# Reading a minibinder interface, one change at a time

Our target was the lysozyme inhibitor LprI-like N-terminal domain-containing protein from Acinetobacter.

Target sequence: MKRAYVFIVFSILSCGVFARDCNNAISQSDMNICANIAFKQSDKMLNDTFQKIISSKDLGFQKILKQAQRSWIKFRDDDCNVQSYPTREGSVQPMIYANCLKEKTDLRIADLNKILTCEEGDLACQLH

Starting minibinder, 64 residues: SDKEKQAKKIYKNLKFLIKYVKKNGGKENKKFAKQKLKRYKKLVKDKDDPKLKELEKLVKEVLQ

Predicted complex (target, then binder):
């Protein structure tokens, strides 16, 4: 008696989502995407740093810092629009814009960390 | 050709990027300027291409 073989075909579902190699981005499209990813990572770190400070300070300071942060975010976005405007006719503009946002955000994170590490009455703490 | 169109696009974008880096600097934009120059050099093949010579000079200046 011949037995029928049932072929069970295991389809390897390749998740066709490839992580971009942002260390070696070549196309302008990939560079734009990678610059935006890098900015989003810095933006998350900014928000995390801000929340640490807020949780460690009194309500009066929280109110003032929240207003300053809102104004700073608005300025960051607007200033990067101004700075990247001369590149608007190039497909490079989104990359330049995102890199501008990231650079300003990284500097702001450093400034905010000075607040987090400043002890009351420490005259060496300079937050200009 | 397709390579000629790619080279024109890279030339335009690299000129914008160099102009931005001269004014604002930026570690990431300097890195991308080097990568764009490398790609442009592969596309044009002629080492004496005037646009390649121009871009090599400009990128060198902004990397300092």
């Amino acid at each position: 008696m011949k037995r029928a073989y049932v072929f069970i075909v295991f389809s390897i579902l390749s998740c066709g989502v490839f992580a971009r190699d942002c260390n070696n981005a070549i196309s302008q499209s990939d560079m734009n995407i990678c610059a935006n990813i890098a900015f989003k990572q810095s933006d998350k770190m900014l928000n995390d740093t801000f929340q640490k400070i807020i949780s460690s300070k009194d309500l009066g300071f929280q109110k003032i810092l929240k207003q300053a942060q809102r104004s700073w975010i608005k300025f960051r976005d607007d200033d990067c629009n101004v700075q990247s405007y001369p590149t608007r006719e190039g497909s490079v503009q989104p990359m330049i814009y995102a890199n501008c946002l990231k650079e300003k955000t990284d500097l702001r994170i450093a400034d905010l960390n000075k607040i987090l590490t400043c002890e009351e009455g420490d005259l060496a703490c300079q937050l200009h | 050709s397709d390579k000629e169109k790619q080279a024109k696009k890279i030339y335009k974008n690299l000129k914008f990027l160099i102009k931005y880096v001269k004014k604002n600097g930026g570690k990431e934009n300097k890195k991308f300027a080097k990568q764009k120059l490398k790609r442009y050099k592969k596309l044009v093949k002629d080492k004496d291409d005037p646009k390649l010579k121009e871009l090599e000079k400009l990128v060198k200046e902004v990397l300092q």

Every structure and binding effect that follows was predicted by computation, and none was measured.

## F to M at position 32

The mutant with F to M at position 32 was expected to bind less avidly than the starting design, our first baseline. On the binder's second helix, F32 had rested against the target's M31 and M95. Methionine yielded no reliable bound structure, so contacts could not explain the loss, and F32 stayed.

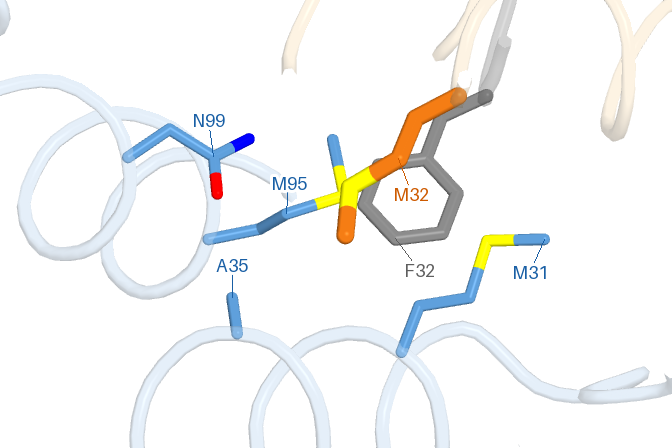
F to M at position 32, with the old side chain gray, the new one orange, and target M31, A35, M95 and N99 blue. In every panel, a dashed line is a polar contact in that particular model; a bond that most other predictions lack is treated as absent in the text.

## G to P at position 26

Assessed against the target, G to P at position 26 gave a large predicted loss in affinity. This loop glycine had only grazed the target's E103. Proline restricts the backbone and may have distorted the loop, but the modelled complex was too uncertain to tell us. The baseline stood.

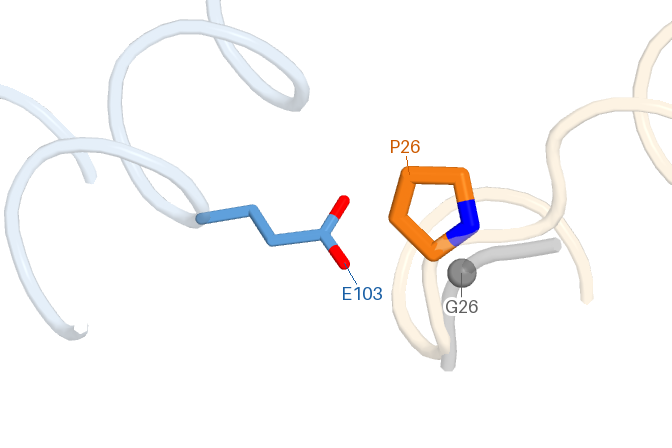
G to P at position 26, beside target E103.

## F to W at position 32

Following F to W at position 32, the binder was predicted to bind more weakly, and the change was dropped. The larger ring may have fitted poorly where phenylalanine met the target's M31 and M95. Without a trustworthy placement for this candidate, that remained a guess.

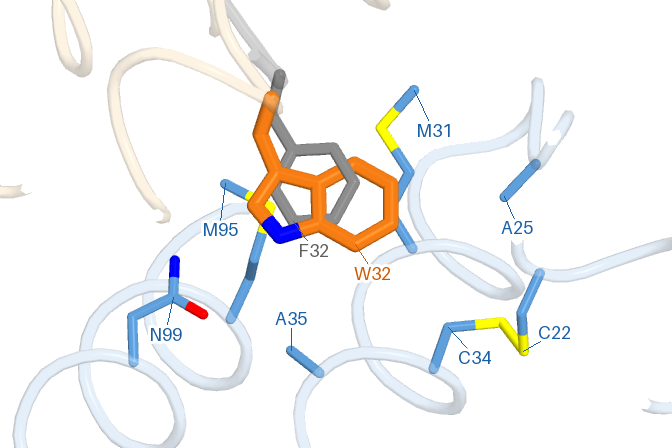
F to W at position 32, with target residues including M31, M95 and N99.

## N to Y at position 24

N to Y at position 24 likely made a better binder than the baseline, according to the prediction. On the first helix, asparagine had scarcely reached the target's Q83, whereas tyrosine lay against it. The longer reach and broad ring plausibly filled a gap, and Y24 was carried forward.

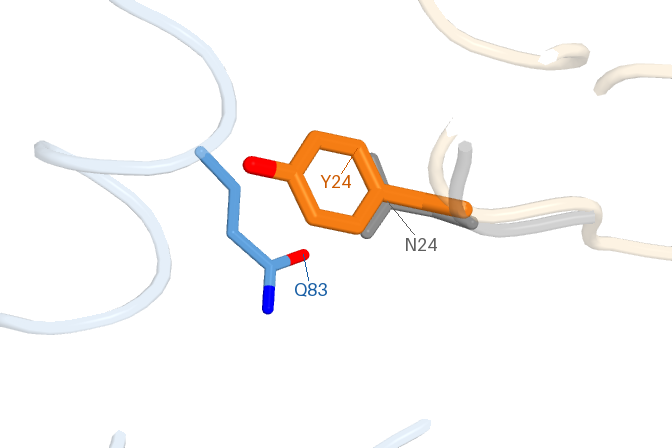
N to Y at position 24, beside target Q83.

## K to E at position 9

The candidate with K to E at position 9 was expected to bind far more avidly than the baseline. This first-helix lysine had no lasting partner, while glutamate formed a hydrogen bond with the target's S91. A carboxylate is a good acceptor for a serine hydroxyl, and the benefit apparently outweighed packing lost elsewhere: binder N29 against target N99, and binder F32 and K36 against target M31. E9 joined the baseline.

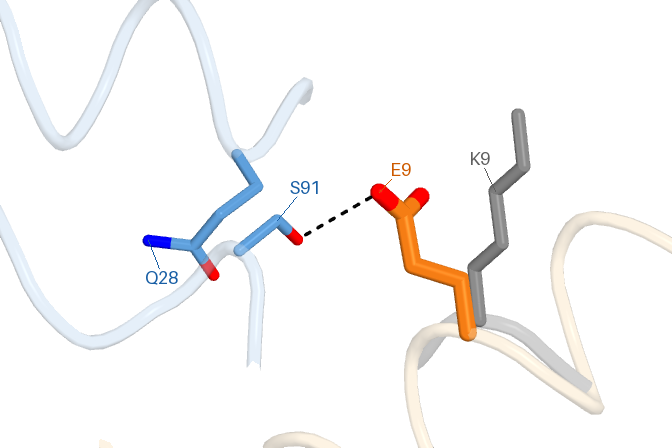
K to E at position 9, with target Q28 and S91.

## L to F at position 17

For L to F at position 17, the computed result was a large loss in affinity. Both side chains reached from the first helix to the target's M95 and I96, so the clues lay with their neighbors. Binder E9 and N13 lost hydrogen bonds to target S91 and its backbone, respectively, and binder K12 lost its bond to the backbone of target E89.

Binder N13, F16 and Y20 picked up other contacts, suggesting that the bulkier ring had shifted the helix. L17 stayed.

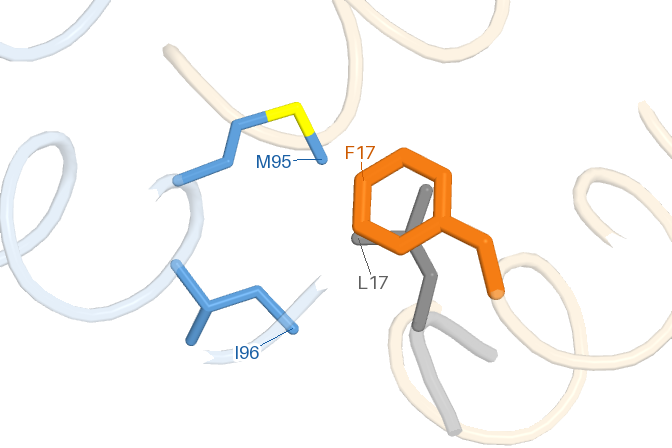
L to F at position 17, with target M95 and I96.

## E to L at position 9

After E to L at position 9, predicted binding was much weaker. Leucine's side chain cannot form hydrogen bonds, and it merely brushed the target's S91. New packing by binder F16 and E28 did not compensate, which supported the idea that this spot favored a polar partner. E9 was retained.

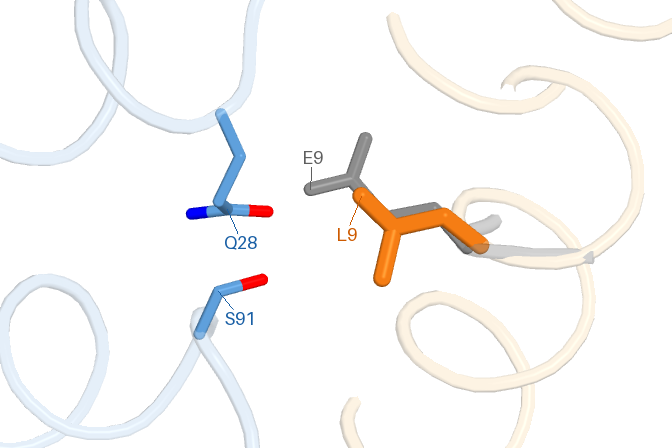
E to L at position 9, with target Q28 and S91.

## G to S at position 26

With G to S at position 26, the binder was modelled as likely better than the baseline. Where glycine had hardly met the target's E103, serine made a hydrogen bond to it. Nearby, binder E28 gained a backbone hydrogen bond to that same glutamate and settled against both it and target N99. A small hydroxyl group seemed to help seat the loop, and S26 was kept.

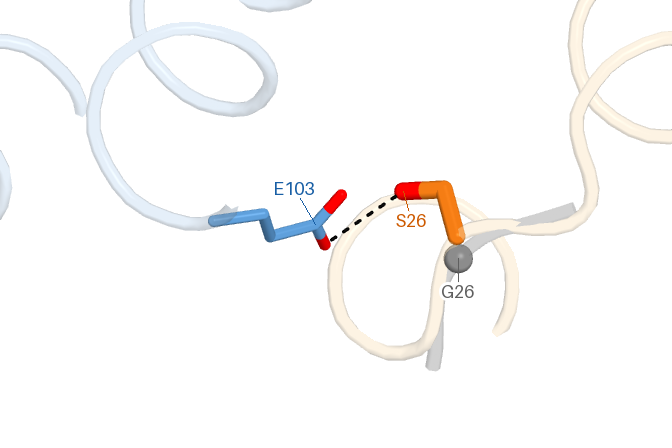
G to S at position 26, beside target E103.

## Q to F at position 35

The mutant with Q to F at position 35 was expected to bind about as well as the baseline. This second-helix glutamine had bonded to the backbone of target A25 and leaned on target M31. Phenylalanine kept only the latter contact, perhaps offsetting the lost hydrogen bond with more nonpolar surface. Q35 remained.

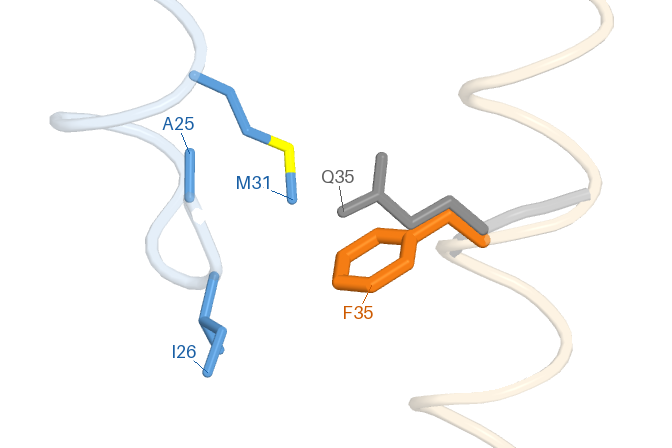
Q to F at position 35, with target A25, I26 and M31.

## S to M at position 26

Evaluated against the target, S to M at position 26 brought a predicted loss in affinity. Methionine lay against target C100 and E103, but serine's hydrogen bond disappeared, along with the contacts binder E28 had gained. A new bond from binder R39 to the backbone of target I26 was evidently too little in exchange. S26 stayed.

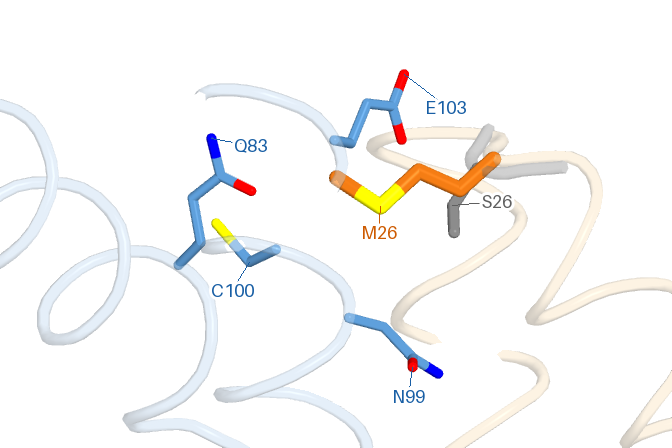
S to M at position 26, with target Q83, N99, C100 and E103.

## L to Q at position 17

Following L to Q at position 17, the binder was computed to bind far more weakly. Glutamine still touched the target's M95 but lost I96, while binder F16, E28 and Q35 gained contacts elsewhere. A polar amide probably made a poor match for those two greasy target side chains. The baseline kept its leucine.

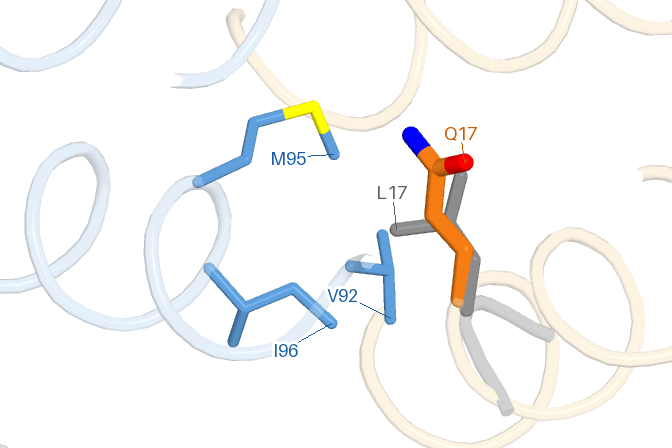
L to Q at position 17, with target V92, M95 and I96.

## F to L at position 32

F to L at position 32 left the binder likely on par with the baseline in predicted affinity. Leucine held on to target M95 but let go of M31, and binder E28 lost its contacts with target N99 and E103. The contacts did not explain why those losses cost so little. F32 stayed.

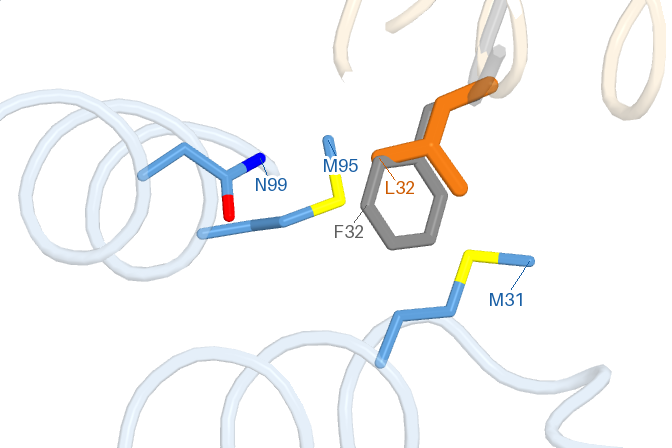
F to L at position 32, with target M31, M95 and N99.

## F to M at position 32, revisited

The candidate with F to M at position 32 was now expected to bind much as the baseline did. Like leucine, methionine kept target M95 and lost M31. This same change had been unfavorable in the starting design, so perhaps binder E9, Y24 and S26 together had made the interface more forgiving. It was not adopted.

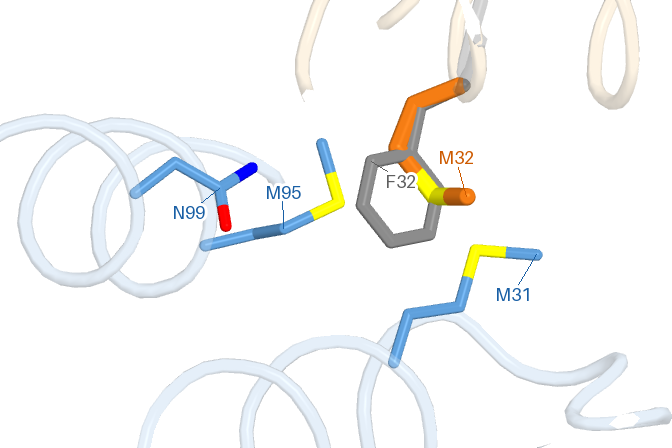
F to M at position 32, with target M31, M95 and N99.

## K to M at position 36

For K to M at position 36, the computed result was a gain in affinity. On the second helix, lysine's hydrogen bond to target Q28 gave way to methionine nestling against target M31. Binder E28 also reached target K102, and binder F32 reached target N99. A flexible, uncharged side chain plausibly suited the target's methionine better, and M36 entered the baseline.

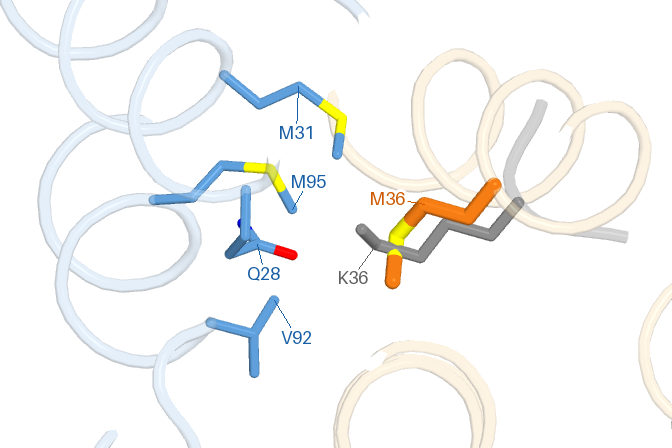
K to M at position 36, with target Q28, M31, V92 and M95.

## F to L at position 32, alongside M36

After F to L at position 32, the new baseline's predicted binding strength was essentially unchanged. Phenylalanine had spanned target M31, M95 and N99, while leucine met only M95, and binder E28 again lost contacts. Covering target M95 may have been this position's main job. With nothing gained, F32 remained.

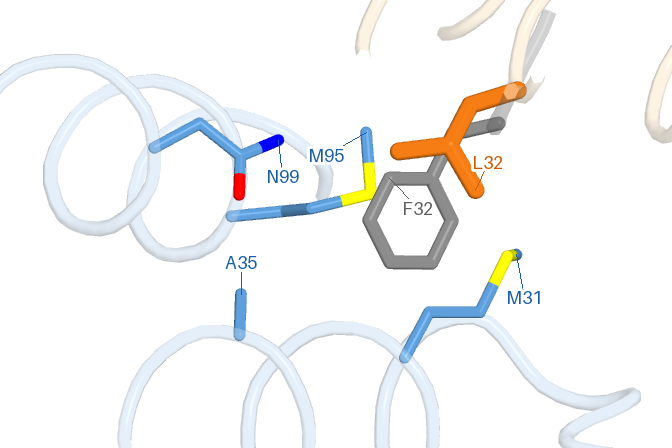
F to L at position 32, with target M31, A35, M95 and N99.

## K to R at position 12

With K to R at position 12, the binder was modelled as roughly level with the baseline. On the first helix, arginine preserved lysine's hydrogen bond to the backbone of target E89, and added packing and a salt bridge with that residue. Charged groups give up favorable contacts with water when they pair, which may have cancelled the benefit. K12 stayed.

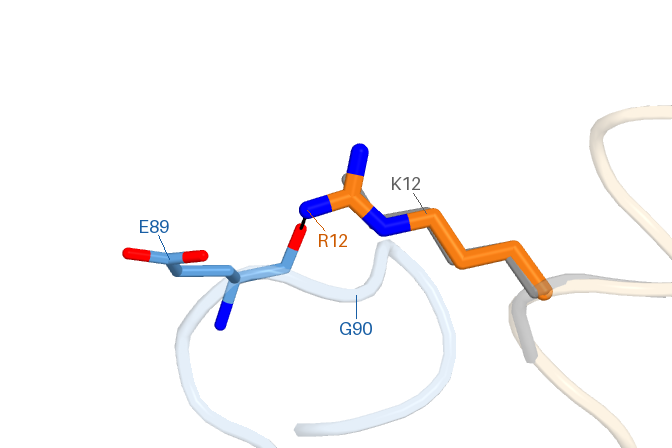
K to R at position 12, with target E89 and G90.

## Y to N at position 24

The mutant with Y to N at position 24 was expected to bind far less avidly than the baseline. Restoring asparagine left the target's Q83 almost untouched by this position, and new contacts from binder F16 and Q35 did not make up for it. The ring's reach apparently still mattered after the other changes, and Y24 was retained.

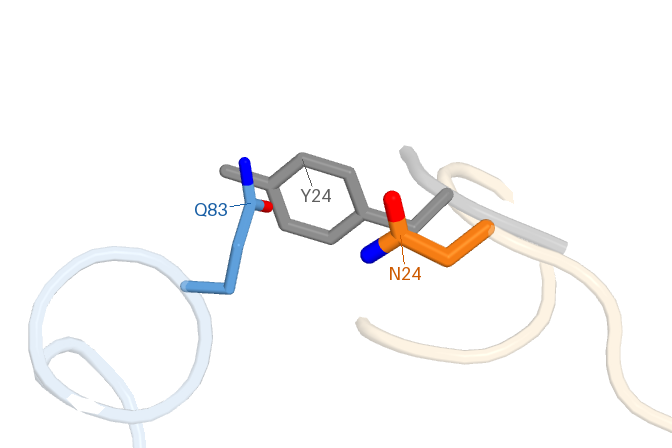
Y to N at position 24, beside target Q83.

## F to W at position 16

Assessed against the target, F to W at position 16 gave a predicted loss in affinity. From the first helix, phenylalanine had covered the target loop at P86, T87, E89 and G90. Tryptophan met only P86 and T87, and binder K12 lost its bond to the backbone of target E89. The larger ring probably sat less snugly along the loop, and F16 stayed.

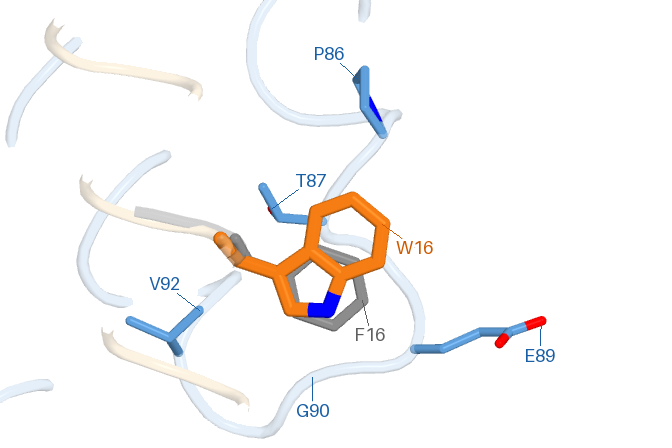
F to W at position 16, with target P86, T87, E89, G90 and V92.

## What the predictions favored

The best design carried four changes: K to E at position 9, N to Y at position 24, G to S at position 26, and K to M at position 36. It was predicted to bind far better than the starting design, and its interface was modelled with confidence.

Final sequence: SDKEKQAKEIYKNLKFLIKYVKKYGSKENKKFAKQMLKRYKKLVKDKDDPKLKELEKLVKEVLQ

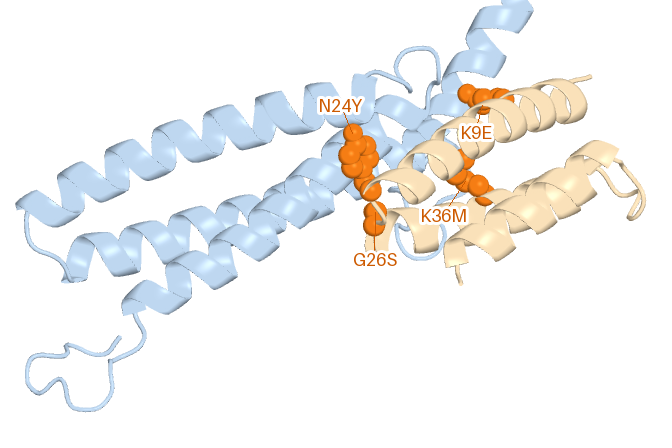
The whole final complex, with the target pale blue, the binder pale orange, and side chains that differ from the start as orange spheres.

So what did this target want from a binder? Along the first helix, the predictions favored glutamate at position 9 to accept a hydrogen bond from target S91, phenylalanine at 16 against the target loop from P86 to G90, leucine at 17 on target M95 and I96, and tyrosine at 24 against target Q83. Either lysine or arginine served at 12. Binder N13 and Y20 added hydrogen bonds, but like N29 and R39 on the second helix, they were never varied, so their preferences remained unknown.

In the binder's loop, the predictions favored a small hydrogen-bond donor, serine, at position 26 facing target E103. On the second helix they favored nonpolar side chains, with methionine at 36 on target M31 and phenylalanine at 32 over target M31 and M95. Leucine or methionine did about as well at 32 in the improved designs.

The changes to avoid, by these predictions, were larger rings at positions 16 and 32, an aromatic ring or a polar amide at 17, proline or methionine in place of serine at 26, and giving up the glutamate at 9 or the tyrosine at 24.